The target is an HTH marR-type domain-containing protein from Curtobacterium.

Target sequence: MAAAWSKRLFGDSHFLHVANAISVGAEELDALELRDALQLSQSAVRRVLIDLEAVSLLERLERPSRTARQRYRRAAHPFWAATAALYGTAAERDE

Starting nanobody, numbered sequentially along the chain: QVQLQESGGGLVQPGGSLRLSCAASGLISSNNLMSWYRQAPGKERELVATTLSIGGFIQYADSVKGRFTISRDNAKNTVSLQMNSLKPEDTAVYYCNLLAFSSSRIGQYWGQGTQVTVSS

Here is the predicted structure of the unmutated complex.
């Protein structure tokens, strides 16, 4: 249900899972944390992060060195609450 | 490019009502979040109400619950805010916001704002 909803709404079956994890998680994050938490491929996670950054829902933080992982900050926006509500509804219907 | 046009602002007495409207024009994704924000002089812009194009999600700021109602017409890409029982504290410039998240039309857009003044 959540993956199917994600595909129909966002064109990406992983979008809703990734976005929900961001909405309920820490304000700062990186792709590795999400990949490990969700057991997704790096490319699946990165694709979602790129989309969210493109609409200013994530802010890229300055890297302390060129080998440091890219970190992001979740922007304050009603999108996150909407995402959590959609995810919760989709999860309830899995039964 | 997407353009947003607000209307319906004005001067009203406390306890009165106004209906704001925001029309979105241009190539707009079917998946979008439309919101009303407001900004009073000397204060930060704050969310008032938001609605998602599908799924029935609606959220209100606590200060306006029960008094304001957001609605949308997806066919016209128009969102409205019915504002009842207005108080002086509701005085602000009201801004329409659209967040598009379809792959071909990704973006966030703001209107120019419409003034609402609640004064006796």
């Amino acid at each position: 249900m959540a993956a199917a909803w994600s595909k129909r709404l966002f064109g990406d079956s992983h979008f809703l899972h990734v976005a929900n994890a961001i909405s309920v998680g820490a304000e700062e994050l990186d792709a590795l944390e999400l990949r490990d938490a969700l057991q997704l491929s790096q490319s699946a996670v990165r694709r979602v992060l790129i989309d969210l950054e493109a609409v200013s829902l994530l802010e890229r933080l300055e890297r302390p060195s060129r080998t440091a992982r890219q970190r992001y900050r979740r922007a304050a926006h009603p999108f996150w609450a909407a995402t959590a509500a959609l995810y919760g509804t989709a999860a309830e219907r899995d039964e | 490019q997407v353009q947003l046009q607000e209307s319906g602002g004005g001067l009203v007495q406390p306890g009165g009502s106004l209906r704001l409207s925001c029309a979105a024009s241009g190539l707009i994704s079917s998946n979008n979040l439309m919101s009303w924000y407001r900004q009073a002089p000397g204060k930060e812009r704050e969310l008032v109400a938001t609605t998602l194009s599908i799924g029935g999600f609606i959220q209100y700021a606590d200060s306006v619950k029960g008094r304001f109602t957001i609605s949308r017409d997806n066919a016209k890409n128009t969102v409205s805010l019915q504002m009842n029982s207005l108080k002086p504290e509701d005085t602000a410039v009201y801004y329409c916001n659209l967040l598009a998240f379809s792959s071909s039309r990704i973006g966030q857009y703001w209107g120019q704002g419409t003034q609402v003044t609640v004064s006796s």

All structures and effects on binding described here are computed predictions, presumably reasonable but never measured.

## Round 1: Q59Y

With Q59Y in CDR2, predicted binding deteriorates versus the template, the best design so far and for now the starting nanobody. The glutamine only grazes target P78 and A81, and with tyrosine the binder cannot be placed reliably. The ring may be too bulky for this edge of the site, and Q59 stays.

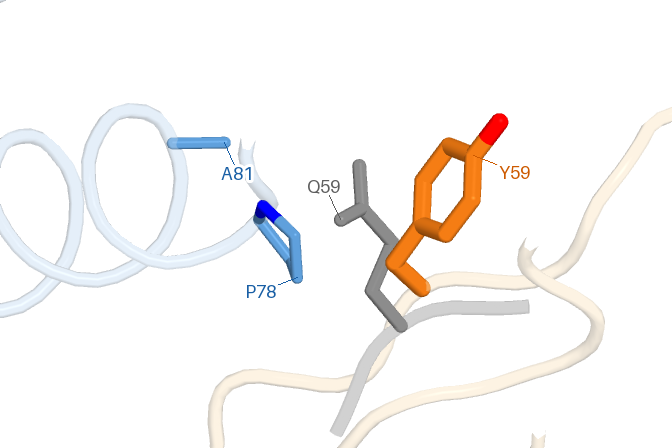
Q59Y beside target P78 and A81, with the old side chain in gray, the new one in orange and target residues in blue. Only one of the repeated predictions is pictured each time, with dashes for its possible hydrogen bonds; some don't hold up in repeat predictions, and the text doesn't count them.

## Round 2: L33I

Where L33I is made in CDR1, the computed affinity slips. The leucine rests on target P78 and F79, whereas the isoleucine variant has no dependable binding geometry. Since the two residues are isomers, the problem is probably shape, with isoleucine branching closer to the backbone. L33 is kept.

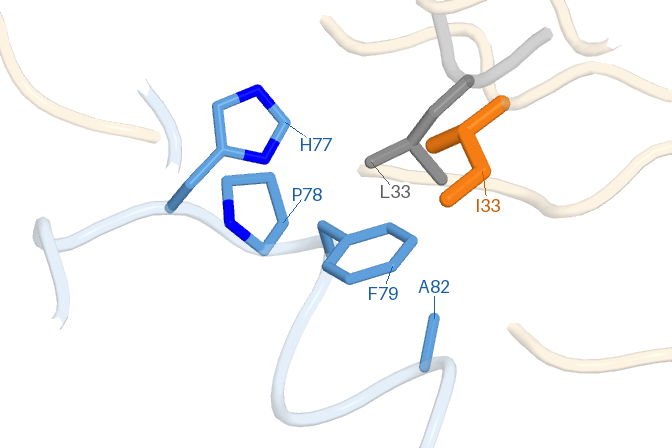
L33I with target H77, P78, F79 and A82.

## Round 3: Q108V

Relative to the template, Q108V in CDR3 is predicted to disfavor complex formation. The glutamine hydrogen-bonds to H77 in a target loop, which a valine side chain cannot do. That loss is a plausible cause, though the variant's placement is too uncertain to confirm it. Q108 stays.

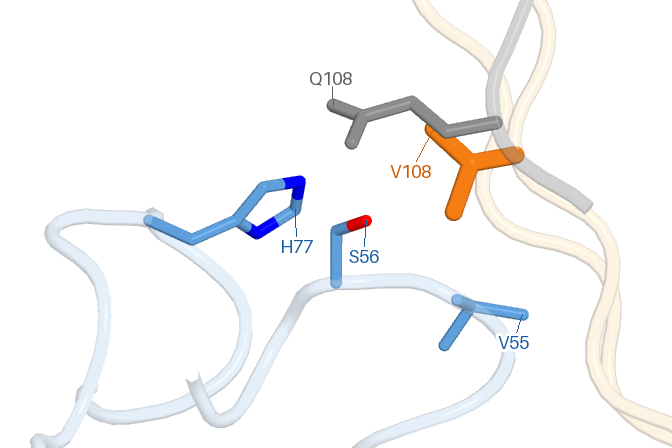
Q108V near target V55, S56 and H77.

## Round 4: F57I

With F57I in CDR2, the binder is expected to grip the target about the same. The phenylalanine lies across A81, A82 and A85 of a target helix, and isoleucine shifts along it to A82, A85 and L86. Binder Y37, L52 and I54 also pick up target P78, L9 and W5, respectively. Either hydrophobe seems to suit this alanine-rich face, and the template keeps F57.

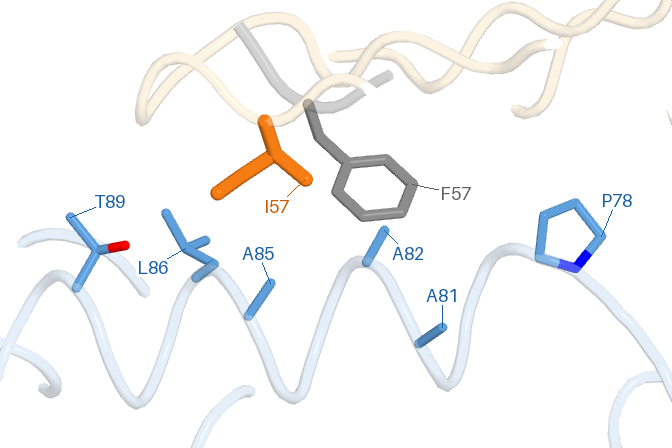
F57I against target A81, A82, A85 and L86.

## Round 5: T50I

Carrying T50I in CDR2, the nanobody is predicted to bind less readily. The threonine sits against target P78, and the variant yields no trustworthy complex. There may be too little room beside the proline for a larger side chain, so T50 remains.

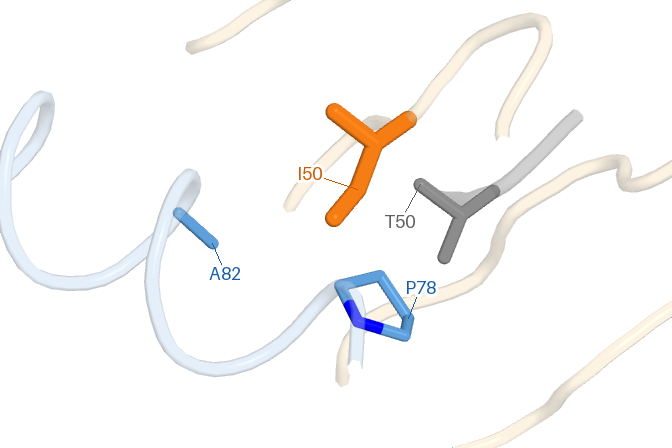
T50I beside target P78 and A82.

## Round 6: G55V and I106F

G55V in CDR2 and I106F in CDR3 together come out as affinity-enhancing in the prediction. At binder position 55, glycine hardly reaches target L86, while valine packs against it. At 106, phenylalanine keeps the isoleucine's contact with target V55 and adds target F15. Both edits plausibly bury more hydrophobic surface, but neither can be credited alone. The pair enters the template.

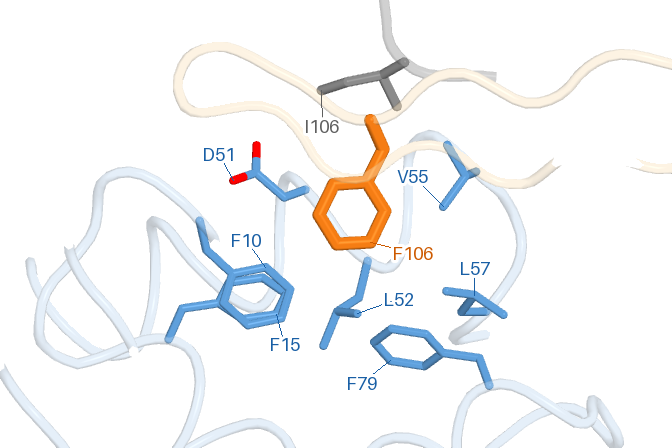
I106F among target F10, F15, V55 and F79.

## Round 7: F101D and S102L

With F101D and S102L in CDR3, predicted binding deteriorates sharply. Binder F101 meets target F10 and F79, S102 just brushes target L9 and F10, and the variant finds no convincing position. Replacing an aromatic ring with a carboxylate in such greasy surroundings is the likelier culprit, although the leucine may contribute. Both edits are dropped.

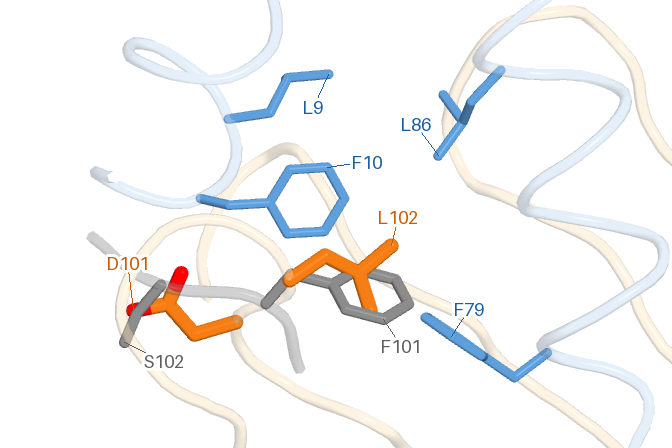
F101D and S102L laid onto the template's pose, with target L9, F10, F79 and L86.

## Round 8: I54R

Where I54R is made in CDR2, modelled affinity falls. The isoleucine touches target L9 and L86. Arginine holds on to L9 but loses L86 and brings its positive charge close to target R8. Repulsion and poorer packing could both be at work, and I54 stays.

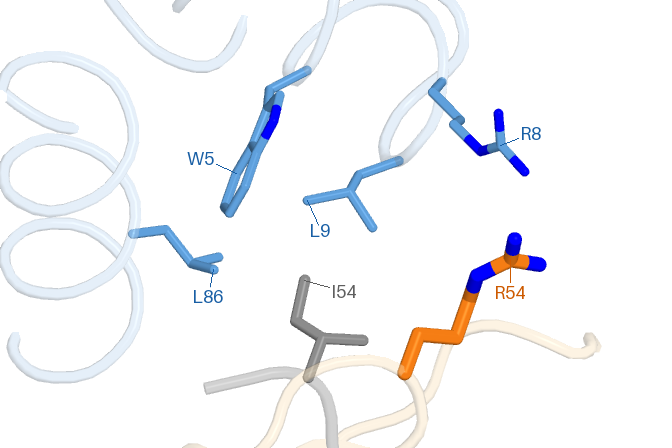
I54R near target W5, R8, L9 and L86.

## Round 9: L52S

L52S in CDR2 is predicted to disfavor the complex relative to the template. Binder L52 leans on target L86, and with serine the docking becomes uncertain. A short polar side chain presumably cannot replace that leucine-to-leucine contact. The edit is not kept.

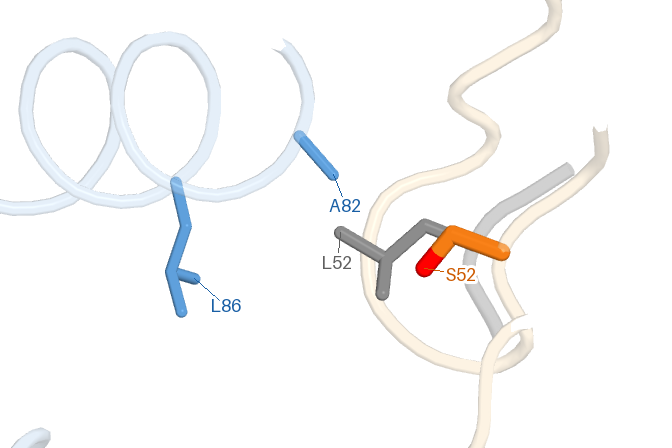
L52S beside target A82 and L86.

## Round 10: I54T and F106I

With I54T in CDR2 and F106I in CDR3, the modelled grip is about the same. Threonine largely withdraws from target L9 and L86, while I106 keeps the ring's contacts with target F15 and V55 and adds D51. The edits may each be mild or may offset one another. The template is unchanged.

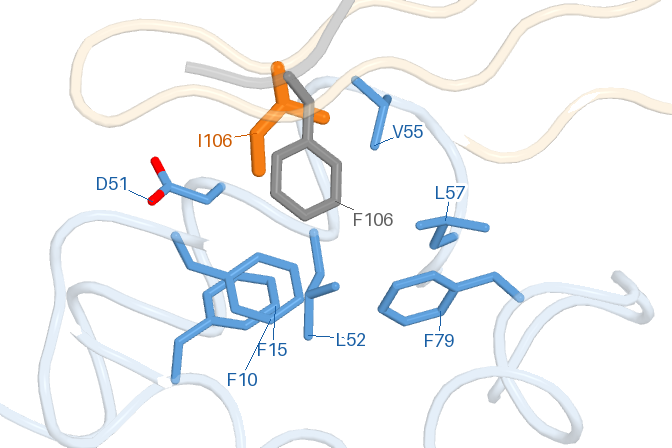
F106I among target F15, D51, V55 and their neighbors.

## Round 11: L33K and L99T

Given L33K in CDR1 and L99T in CDR3, the nanobody is expected to bind far less readily. Both leucines touch target F79, and L33 also covers P78. No reliable complex emerges, probably because a charge and a small polar group are poor partners for this nonpolar patch. Their separate costs are unknown, and both leucines stay.

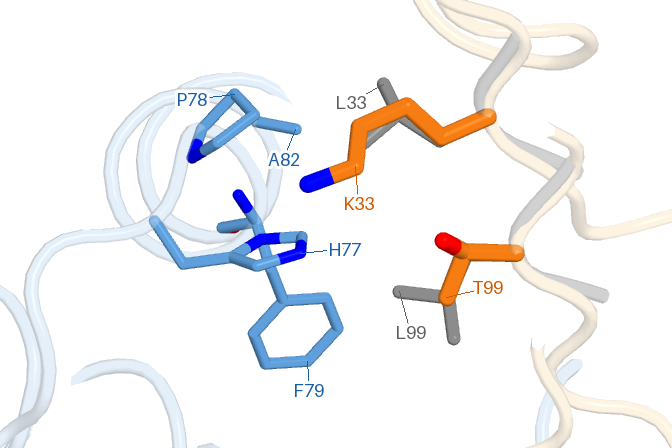
L33K and L99T laid onto the template's pose, with target H77, P78, F79 and A82.

## Round 12: L33F

L33F in CDR1 is computed to be strongly affinity-reducing. The leucine's fit against target P78 and F79 gives way to a complex with no well-defined arrangement. As isoleucine also does worse here, hydrophobicity alone seems insufficient, and the site appears to select for leucine's size and shape. L33 remains.

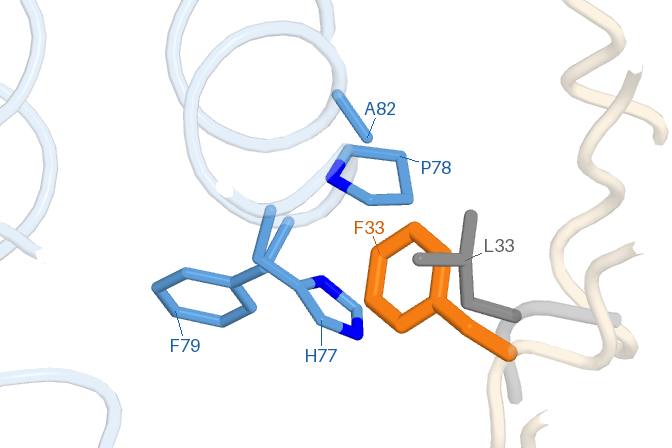
L33F with target H77, P78, F79 and A82.

## Round 13: S35L and F106G

With S35L in CDR1 and F106G in CDR3, predicted binding holds steady. Binder residue 35 stays marginal near target P78, and glycine gives up the ring's packing on target F15 and V55. Binder F101 gains target F15 and D51, perhaps compensating. Elsewhere, binder L52 gains target A82, while binder L33 and F57 lose target P78 and A85, respectively. Neither edit is adopted.

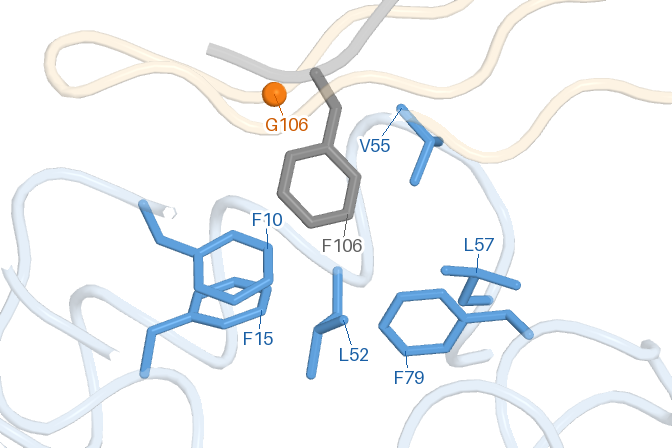
F106G near target F10, F15, V55 and F79.

## Round 14: L99W and F106I

Where L99W and F106I are made in CDR3, the expected affinity slips. At 99, tryptophan trades the leucine's contact with target F79 for V55, L57 and H77, while I106 retains target V55 but not F15. Since F106I is tolerated in round 10, suspicion falls on the bulky tryptophan, though it is not tested alone. The template stands.

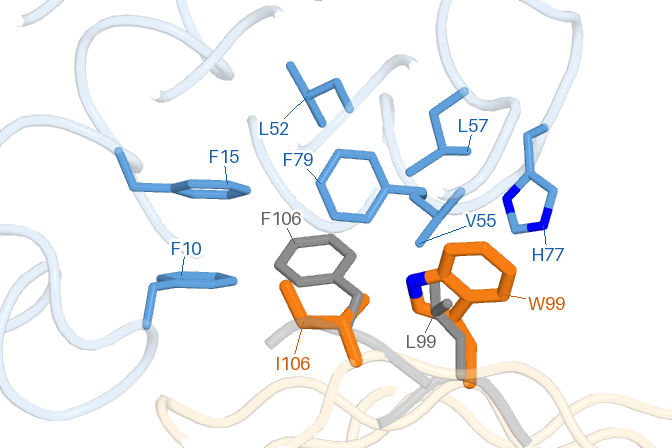
L99W and F106I with target F15, V55, L57, H77 and F79.

## Round 15: F106S

F106S in CDR3 is predicted to leave complex formation essentially unaffected. Serine loses target F15 and scarcely reaches D51 and V55, but binder F101 takes up target F15, L52 and V55. As in round 13, one ring seems to cover for the other. This also hints that G55V matters in round 6's gain. F106 stays.

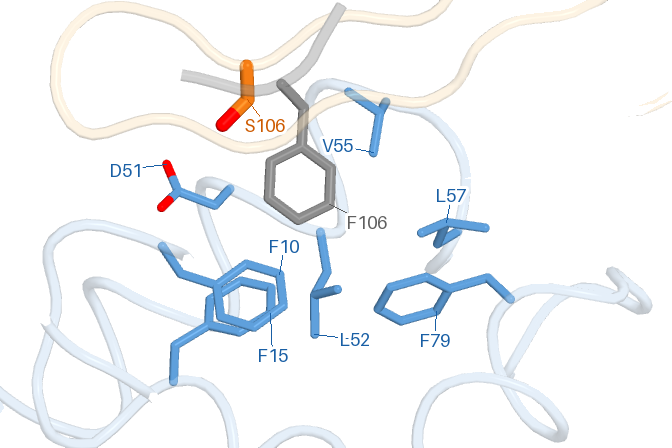
F106S among target F15, D51, L52 and V55.

## Round 16: N31Y

With N31Y in CDR1, the binder is predicted to grip the target far better. The asparagine rests on target L9, whereas tyrosine reaches F10, F79 and L86, and binder F101 lets go of target F79. The new ring bridges hydrophobic residues far apart in the target's sequence, which probably explains the large gain. Y31 joins the template.

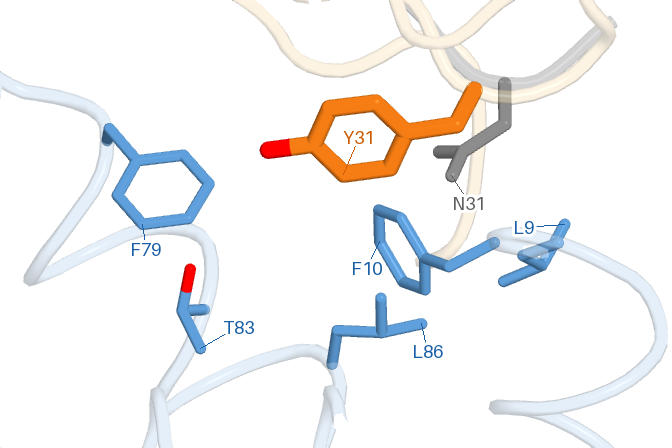
N31Y with target L9, F10, F79, T83 and L86.

## Round 17: F106W

Carrying F106W in CDR3, the nanobody is expected to bind more readily. With Y31 present, binder F106 already touches target F10, F15, D51, V55 and F79, and tryptophan meets the same residues. The contacts therefore do not explain the gain, though the larger ring may fill the space more fully. W106 is kept.

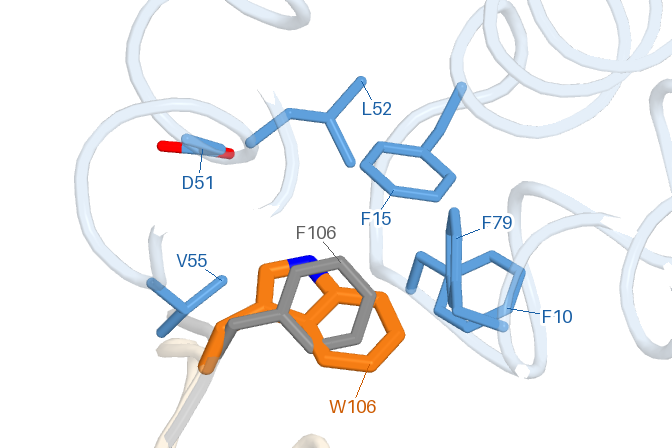
F106W among target F10, F15, D51, V55 and F79.

## What the target wants

The best design carries N31Y, G55V and I106W relative to the start. It is predicted to bind far better, with a confidently modelled interface.

Final sequence: QVQLQESGGGLVQPGGSLRLSCAASGLISSYNLMSWYRQAPGKERELVATTLSIVGFIQYADSVKGRFTISRDNAKNTVSLQMNSLKPEDTAVYYCNLLAFSSSRWGQYWGQGTQVTVSS

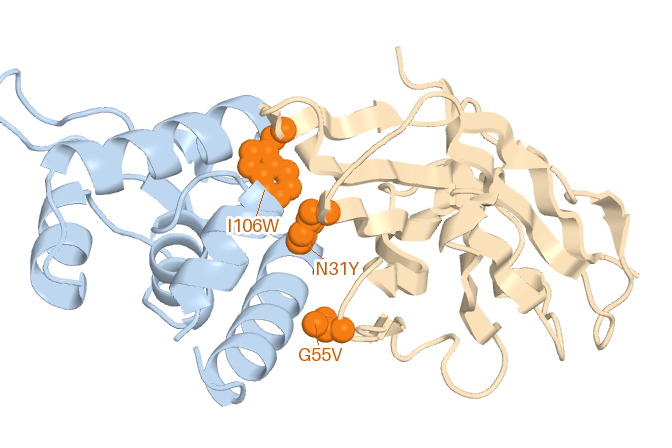
The final complex, with the target in pale blue, the binder in pale orange, and binder Y31, V55 and W106 as orange spheres.

The predictions favor a mostly hydrophobic binder face, with aromatic rings directed at the target's phenylalanines. Tyrosine at binder 31, spanning target F10, F79 and L86, gives the clearest single gain. Alongside it, tryptophan is preferred to phenylalanine at 106, although small residues are tolerated there before Y31 arrives. Binder F101 adds a further ring against target F10.

Around target P78 and F79, the predictions favor a close fit from modest side chains: leucine at binder 33 and probably 99, threonine at 50, and framework L47. Binder Q108 supplies hydrogen bonds to target H77 and the backbone of target V55. In CDR2, hydrophobes suit positions 52, 54 and 55 near target L86, and either phenylalanine or isoleucine serves at 57 over the target's alanines.

They disfavor reshaping binder L33, enlarging T50 or Q59, and giving up the amide of Q108 or the hydrophobic side chain of L52. A positive charge near target R8 also looks best avoided, as do charged or small polar replacements for the hydrophobes that cover target F79.